A tryptophan and the methionine beside it give this site a hydrophobic centre, on a helix flanked by loops and a short strand. The target was a cell envelope integrity TolA C-terminal domain-containing protein from Pantoea, possibly just one domain of it. All structures and binding effects described here were computed, not measured.

Target: MKKTLTFICLILLAGCQTHTKQTPGKALSFPTALEIKNQCESETPQQVGSRELHVWMCQSVTAIESRFFDADKYQGKTCDIVITQPLGMQPTNVNAEGGDPALCTVALEATEQAINSGTFPMRPATLKDKFILHFAPEGG

Starting minibinder: MSFLKDYLENLFKKKVSNKKELKEYKASLEFLYKFFSNRFFLYSIGKEEIEKIEKALEEVAKKLQ

Predicted starting complex, target first:
Amino acid sequence: MKKTLTFICLILLAGCQTHTKQTPGKALSFPTALEIKNQCESETPQQVGSRELHVWMCQSVTAIESRFFDADKYQGKTCDIVITQPLGMQPTNVNAEGGDPALCTVALEATEQAINSGTFPMRPATLKDKFILHFAPEGG
Amino acid sequence: MSFLKDYLENLFKKKVSNKKELKEYKASLEFLYKFFSNRFFLYSIGKEEIEKIEKALEEVAKKLQ
Repeated sequence: MKKTLTFICLILLAGCQTHTKQTPGKALSFPTALEIKNQCESETPQQVGSRELHVWMCQSVTAIESRFFDADKYQGKTCDIVITQPLGMQPTNVNAEGGDPALCTVALEATEQAINSGTFPMRPATLKDKFILHFAPEGG
Repeated sequence: MSFLKDYLENLFKKKVSNKKELKEYKASLEFLYKFFSNRFFLYSIGKEEIEKIEKALEEVAKKLQ
């Protein structure tokens, strides 16, 4: 009977020791559209106004940020990326419209990769079909 | 002007008087505060806009007491 109490404690510790291999030590694939959607829906409270727009903000940023590297290299710089996205479609046009040339190059590439991989979200009806993403890395 | 700056301006102009609308307003402000405090490059806003959100959260908290 003494071993029963010990096993209960060990079972709890074993449950806590389930190693989640977050970093298998290699260049990992980018997040999927489903993973991004599930994460952003869990992070967005049900009681926000215009919830679809808030989820879209999270999804669009997550999809692009996963493909944008070395943000600290561009601190203090800006770039405006103009997107045309008809309702129910992926973007049909993506252009840089001003800012630091080096930042605009990598911002455009990250945005195009998010679109081409299918991870950029469908636009909510409350967002106009032509809009501006303002890149402004501030990482110190 | 970015869509986000337009959204924030409209949000701050919204007349919110009943308790349900105050809770929705508060939740939206809290989301935006967390979003901009933890995101540093896509929808970055200046310190002035962050301070406006903080002030608005203080005001709505008083109205919900």

The 65-residue binder was modelled with its first two helices against the target's Trp56 and Met57 region, and the following loop near the target's Val61, Glu65 and Phe135. Each trial mutated the parent, the best binder up to that point.

## Trial 1: A27Q

A27Q was disfavored by the calculation. Ala27, in the binder's second helix, had rested against the target's Gln47 and Val48, whereas the glutamine variant could not be placed reliably. That close fit may leave no room for a longer side chain.

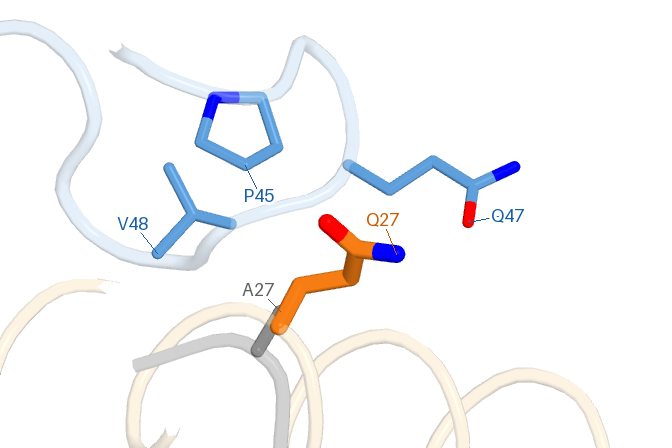
A27Q near target Pro45, Gln47 and Val48, with the old side chain gray, the new one orange and target residues blue. Throughout, dashed lines are the polar contacts of just the one model drawn; some don't hold up in repeat predictions, and the text doesn't count them.

## Trial 2: Y43I+S44R

Y43I+S44R ranked higher and became the parent. In the binder's loop, Tyr43 had touched target Trp56, Val61 and Leu133 and hydrogen-bonded to Ser60. Ile43 instead occupied the hydrophobic patch of target Val61, Ile64 and Phe135, previously held by binder Leu42, and made a backbone hydrogen bond to target Glu65. Arg44 hydrogen-bonded to the backbone of target Ala136, which Ser44 had only packed against. The loop apparently slid by one residue, though neither mutation can be credited alone.

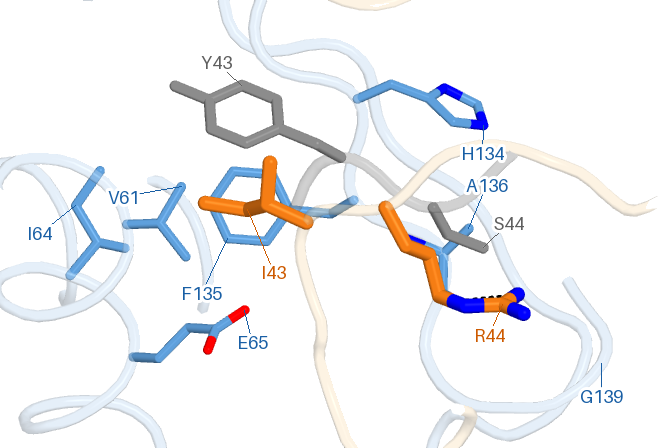
Y43I+S44R with target residues including Val61, Ile64, Glu65, Phe135 and Ala136.

## Trial 3: F41G

The predicted effect of F41G was positive, and it was carried forward. In the rearranged loop, Phe41 had only grazed target Glu65, Ala136 and Pro137, and glycine did little more. The contacts do not explain the gain, though glycine may have eased the loop's turn.

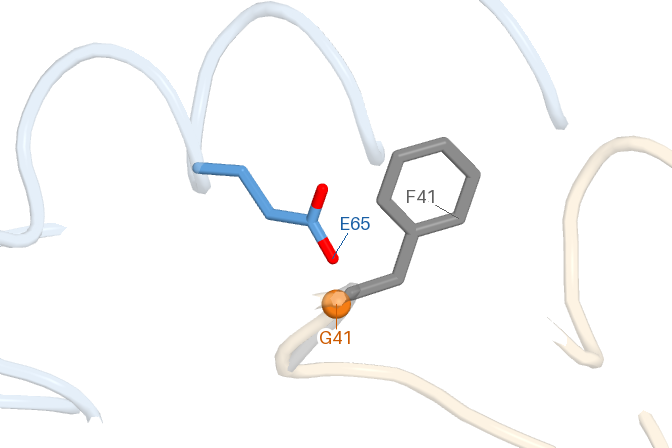
F41G beside target Glu65.

## Trial 4: F3Y+F31Y

F3Y+F31Y was predicted to bind far worse. Tyr3, in the first helix, kept Phe3's packing on target Trp56, Met57, Leu127 and Leu133 and reached Phe131, but lost the backbone hydrogen bond to Ile132. Tyr31, in the second, added target Pro45 to Phe31's contacts with Thr44, His54 and Met57. Burying a hydroxyl at either position may have been costly.

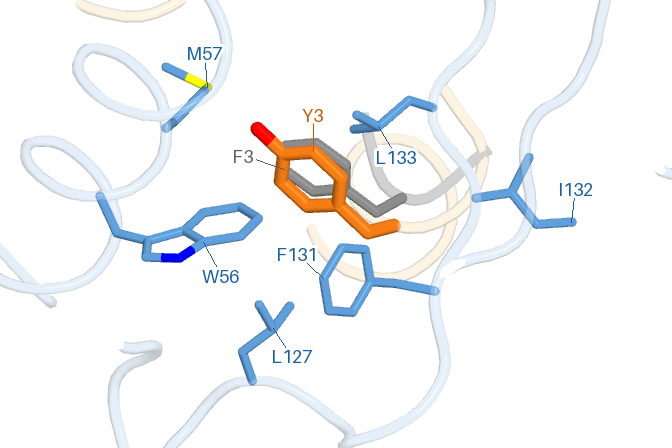
F3Y among target Trp56, Met57, Leu127, Phe131, Ile132 and Leu133.

## Trial 5: E24D+L42M

E24D+L42M ranked lower. Position 24, in the second helix, only skimmed target Gln47 to Gly49 with either acid. Met42 retained Leu42's backbone bonds and packing around target Glu65, Phe68, Ala71 and Pro137, and added Phe135. Binder Ser28 lost its hydrogen bond to the target's Gly49 backbone, but the cause of the drop remained unclear.

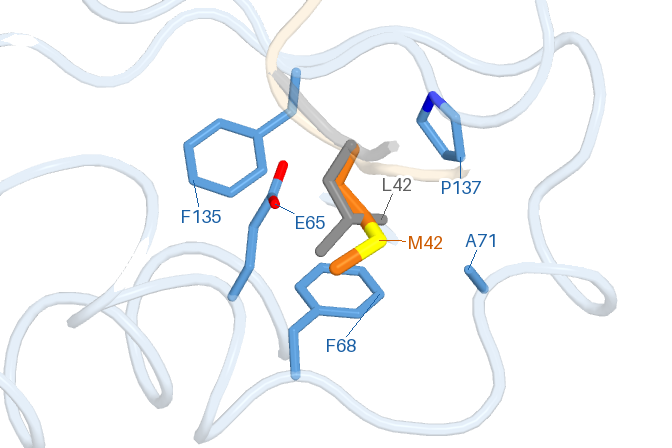
L42M with target Glu65, Phe68, Ala71, Phe135 and Pro137.

## Trial 6: L32R+L42E+I43P

The calculation strongly disfavored L32R+L42E+I43P, and no dependable complex emerged. Leu32, in the second helix, had lightly touched target Met57, while Leu42 and Ile43 had both made backbone hydrogen bonds to target Glu65. Proline has no amide hydrogen to donate, and Glu42 would bring one acid near another. Either could have unseated the loop, and Arg32 may have contributed.

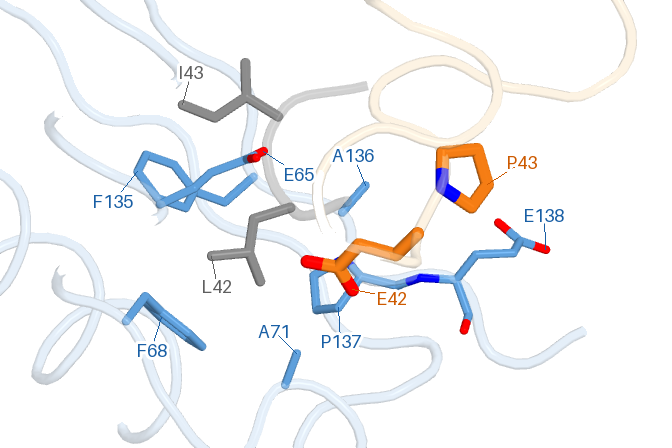
L42E+I43P laid onto the parent's pose, near target Glu65, Phe68, Phe135 and Ala136.

## Trial 7: F3I+E24N+R39K

F3I+E24N+R39K ranked much lower. Ile3 still touched target Trp56 and Met57 but lost Leu127 and the backbone bond to Ile132, while binder Tyr7 and Phe31 slipped off target Met57. Asn24 packed on target Gln47, and Lys39 lost the loop's faint contact with target Glu138. Disturbed packing around the target's methionine seems the likeliest cause.

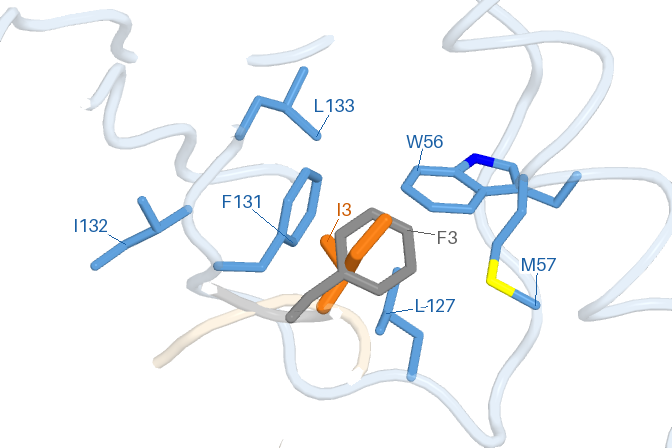
F3I with target Trp56, Met57, Leu127, Phe131, Ile132 and Leu133.

## Trial 8: F35W+F36I

F35W+F36I had a large negative predicted effect. In the second helix, Phe35 had lain on target Glu43 and Cys58, and Phe36 on target Met57 and Val61. Trp35 kept the cysteine and took over Phe36's partners, leaving Ile36 without a lasting contact. One bulky ring was apparently a poor substitute for two well-placed ones.

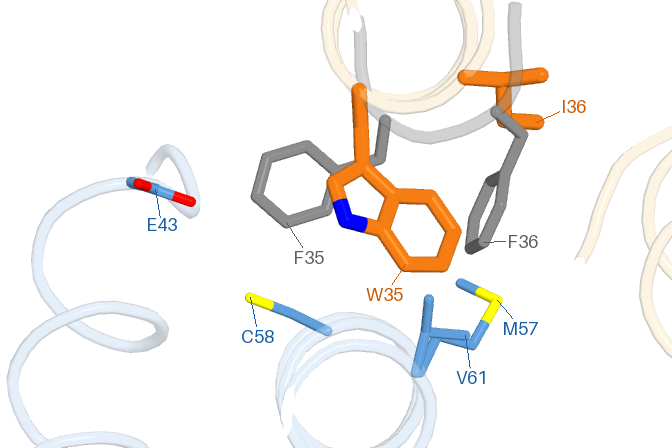
F35W+F36I near target Glu43, Met57, Cys58 and Val61.

## Trial 9: D6E+F35M+F40G

D6E+F35M+F40G was favored by the calculation and became the parent. In the first helix, Glu6 formed a salt bridge with target Lys128 where the shorter Asp6 had made no stable contact. Met35 kept Phe35's contact with target Cys58 but not Glu43, and loop position 40 stayed off the target before and after. The salt bridge is a plausible but unisolated source of the gain.

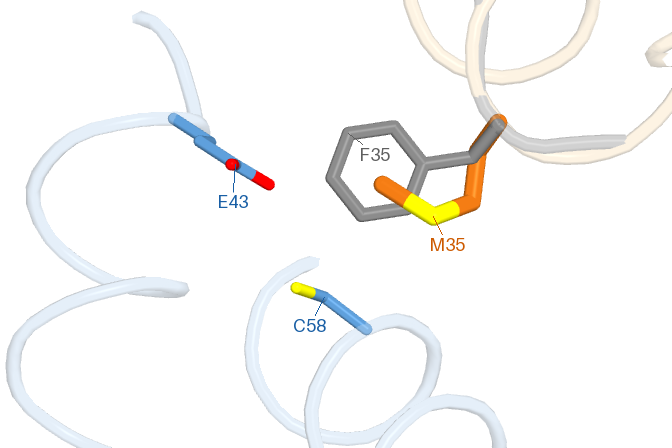
F35M beside target Glu43 and Cys58.

## Trial 10: R44I

R44I left the ranking essentially unchanged and was not kept. Ile44 packed against target Ala136 in place of Arg44's hydrogen bond to its backbone, suggesting that this bond was dispensable.

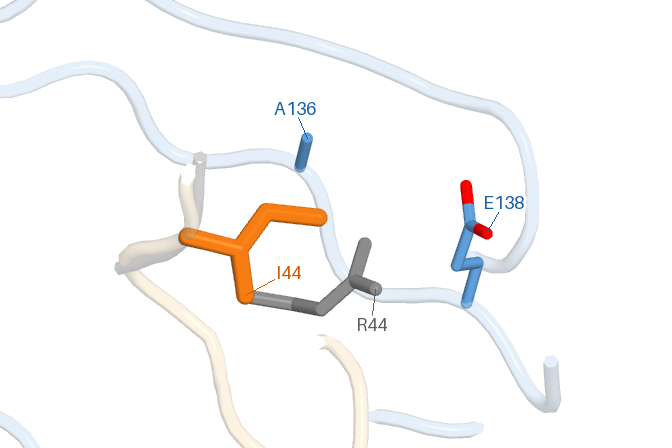
R44I near target Ala136 and Glu138.

## Trial 11: F31N+L42K

The predicted effect of F31N+L42K was neutral, so the parent stayed. Asn31 gave up target Thr44 and Met57 but touched Pro45 and hydrogen-bonded to His54, while binder Met35 moved onto target Met57. Lys42 kept the backbone bond to target Glu65 and lost the one to Ala136. Gains and losses may have balanced.

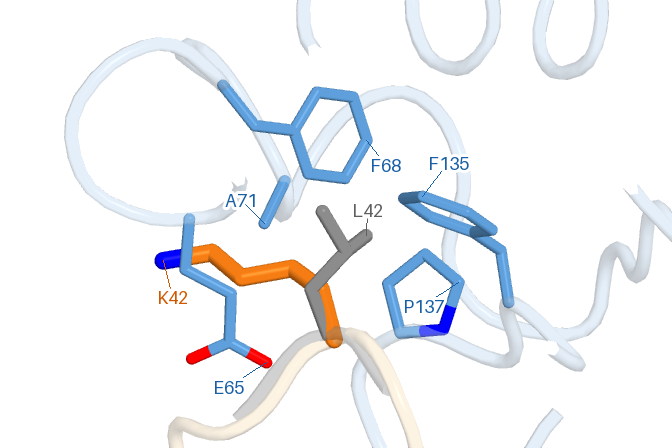
L42K with target Glu65, Phe68, Ala71, Phe135 and Pro137.

## Trial 12: Y7F+L42A

Y7F+L42A was predicted to bind better, and both mutations were carried forward. Phe7, in the first helix, kept the packing on target Leu53, His54 and Met57 but lost the tyrosine's hydrogen bond to His54, which binder Ser28 now bonded instead of target Gly49. Ala42 preserved both backbone bonds and traded target Pro137 for Phe135. This suggests that neither the hydroxyl nor the leucine's bulk was needed.

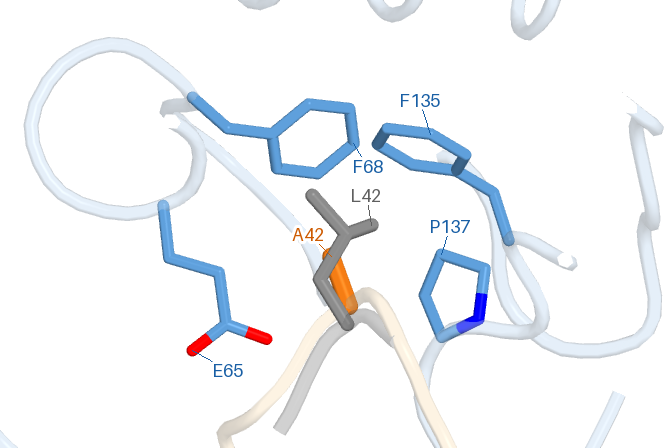
L42A with target Glu65, Phe68, Phe135 and Pro137.

## Trial 13: K19R

K19R ranked about level with the parent and was dropped. Neither basic residue at this second-helix position engaged the target.

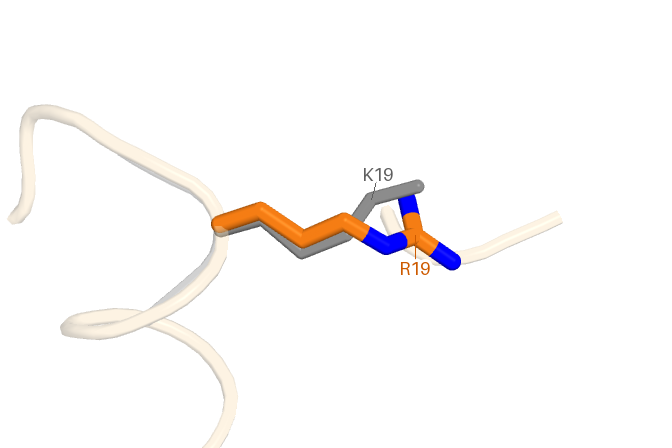
K19R, with no target residue close enough to draw.

## Trial 14: K52R

K52R made no appreciable predicted difference and was not adopted. Position 52, in the third helix, lay away from the interface with either side chain.

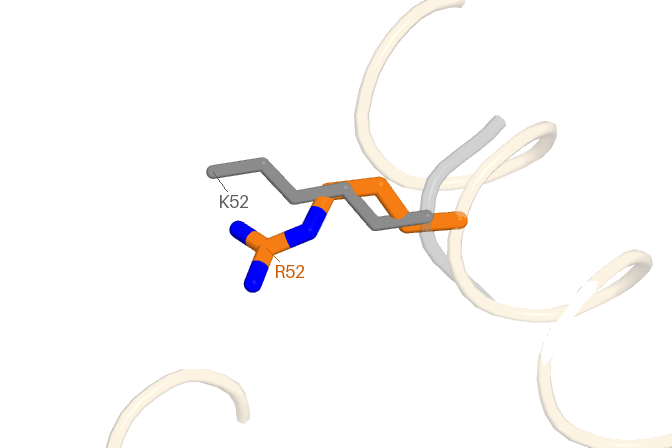
K52R, with no target residue near enough to show.

## Trial 15: S28V+I43R

S28V+I43R was heavily disfavored by the calculation, which found no trustworthy binding mode. Valine cannot make Ser28's side-chain hydrogen bond to target His54, and arginine would push a charge into the patch of target Val61, Ile64 and Phe135 that Ile43 had filled. Either could explain the result.

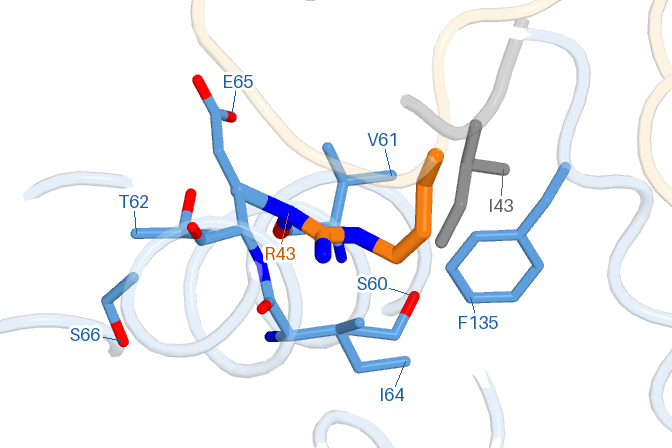
I43R near target residues including Val61, Ile64, Glu65 and Phe135.

## Trial 16: N38E

N38E ranked much the same as the parent and was not kept. Neither side chain at this loop position held a contact with the target, though binder Arg44 gained a backbone hydrogen bond to target His134.

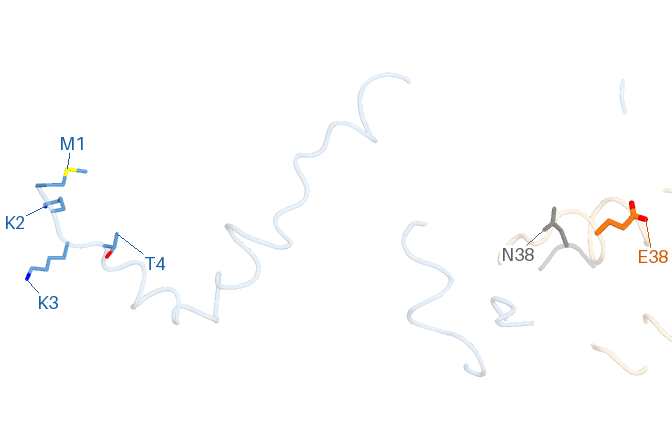
N38E with target Met1, Lys2, Lys3 and Thr4.

## The resulting design

The best design came from trial 12 and carried D6E+Y7F+F35M+F40G+F41G+L42A+Y43I+S44R. It ranked far above the start, with a confidently predicted interface.

Final minibinder: MSFLKEFLENLFKKKVSNKKELKEYKASLEFLYKMFSNRGGAIRIGKEEIEKIEKALEEVAKKLQ

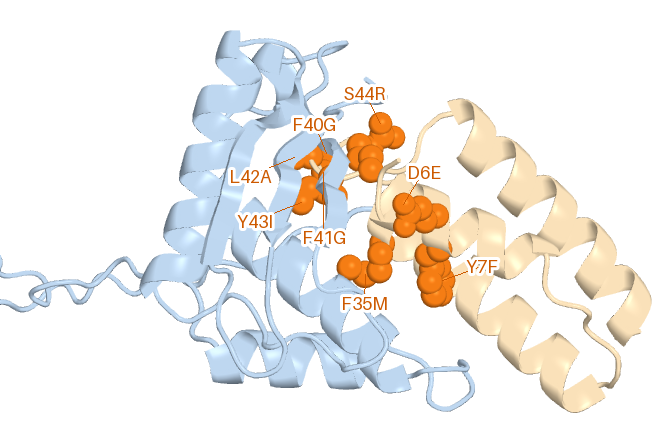
The final complex, with the target pale blue, the binder pale orange and side chains that differ from the start as orange spheres.

## What the target wants

The predictions favored hydrophobic cover around the target's Trp56, Met57 and Val61, supplied by phenylalanines at binder positions 3, 7, 31 and 36, with Met35 on target Cys58. At the edges, they favored a small residue at 27, and the best design had Ser28 bonded to target His54 and Glu6 paired with target Lys128.

In the loop, they favored glycine at 41 and a compact hydrophobe at 43 for target Val61, Ile64 and Phe135, with backbone hydrogen bonds to target Glu65 and Ala136. Alanine sufficed at 42, and binder positions 19, 38, 44 and 52 tolerated the substitutions tried.

The predictions argued against glutamine at 27. Proline or arginine at 43, replacing Phe3, and F35W+F36I also look best avoided, although these were only tested in combinations.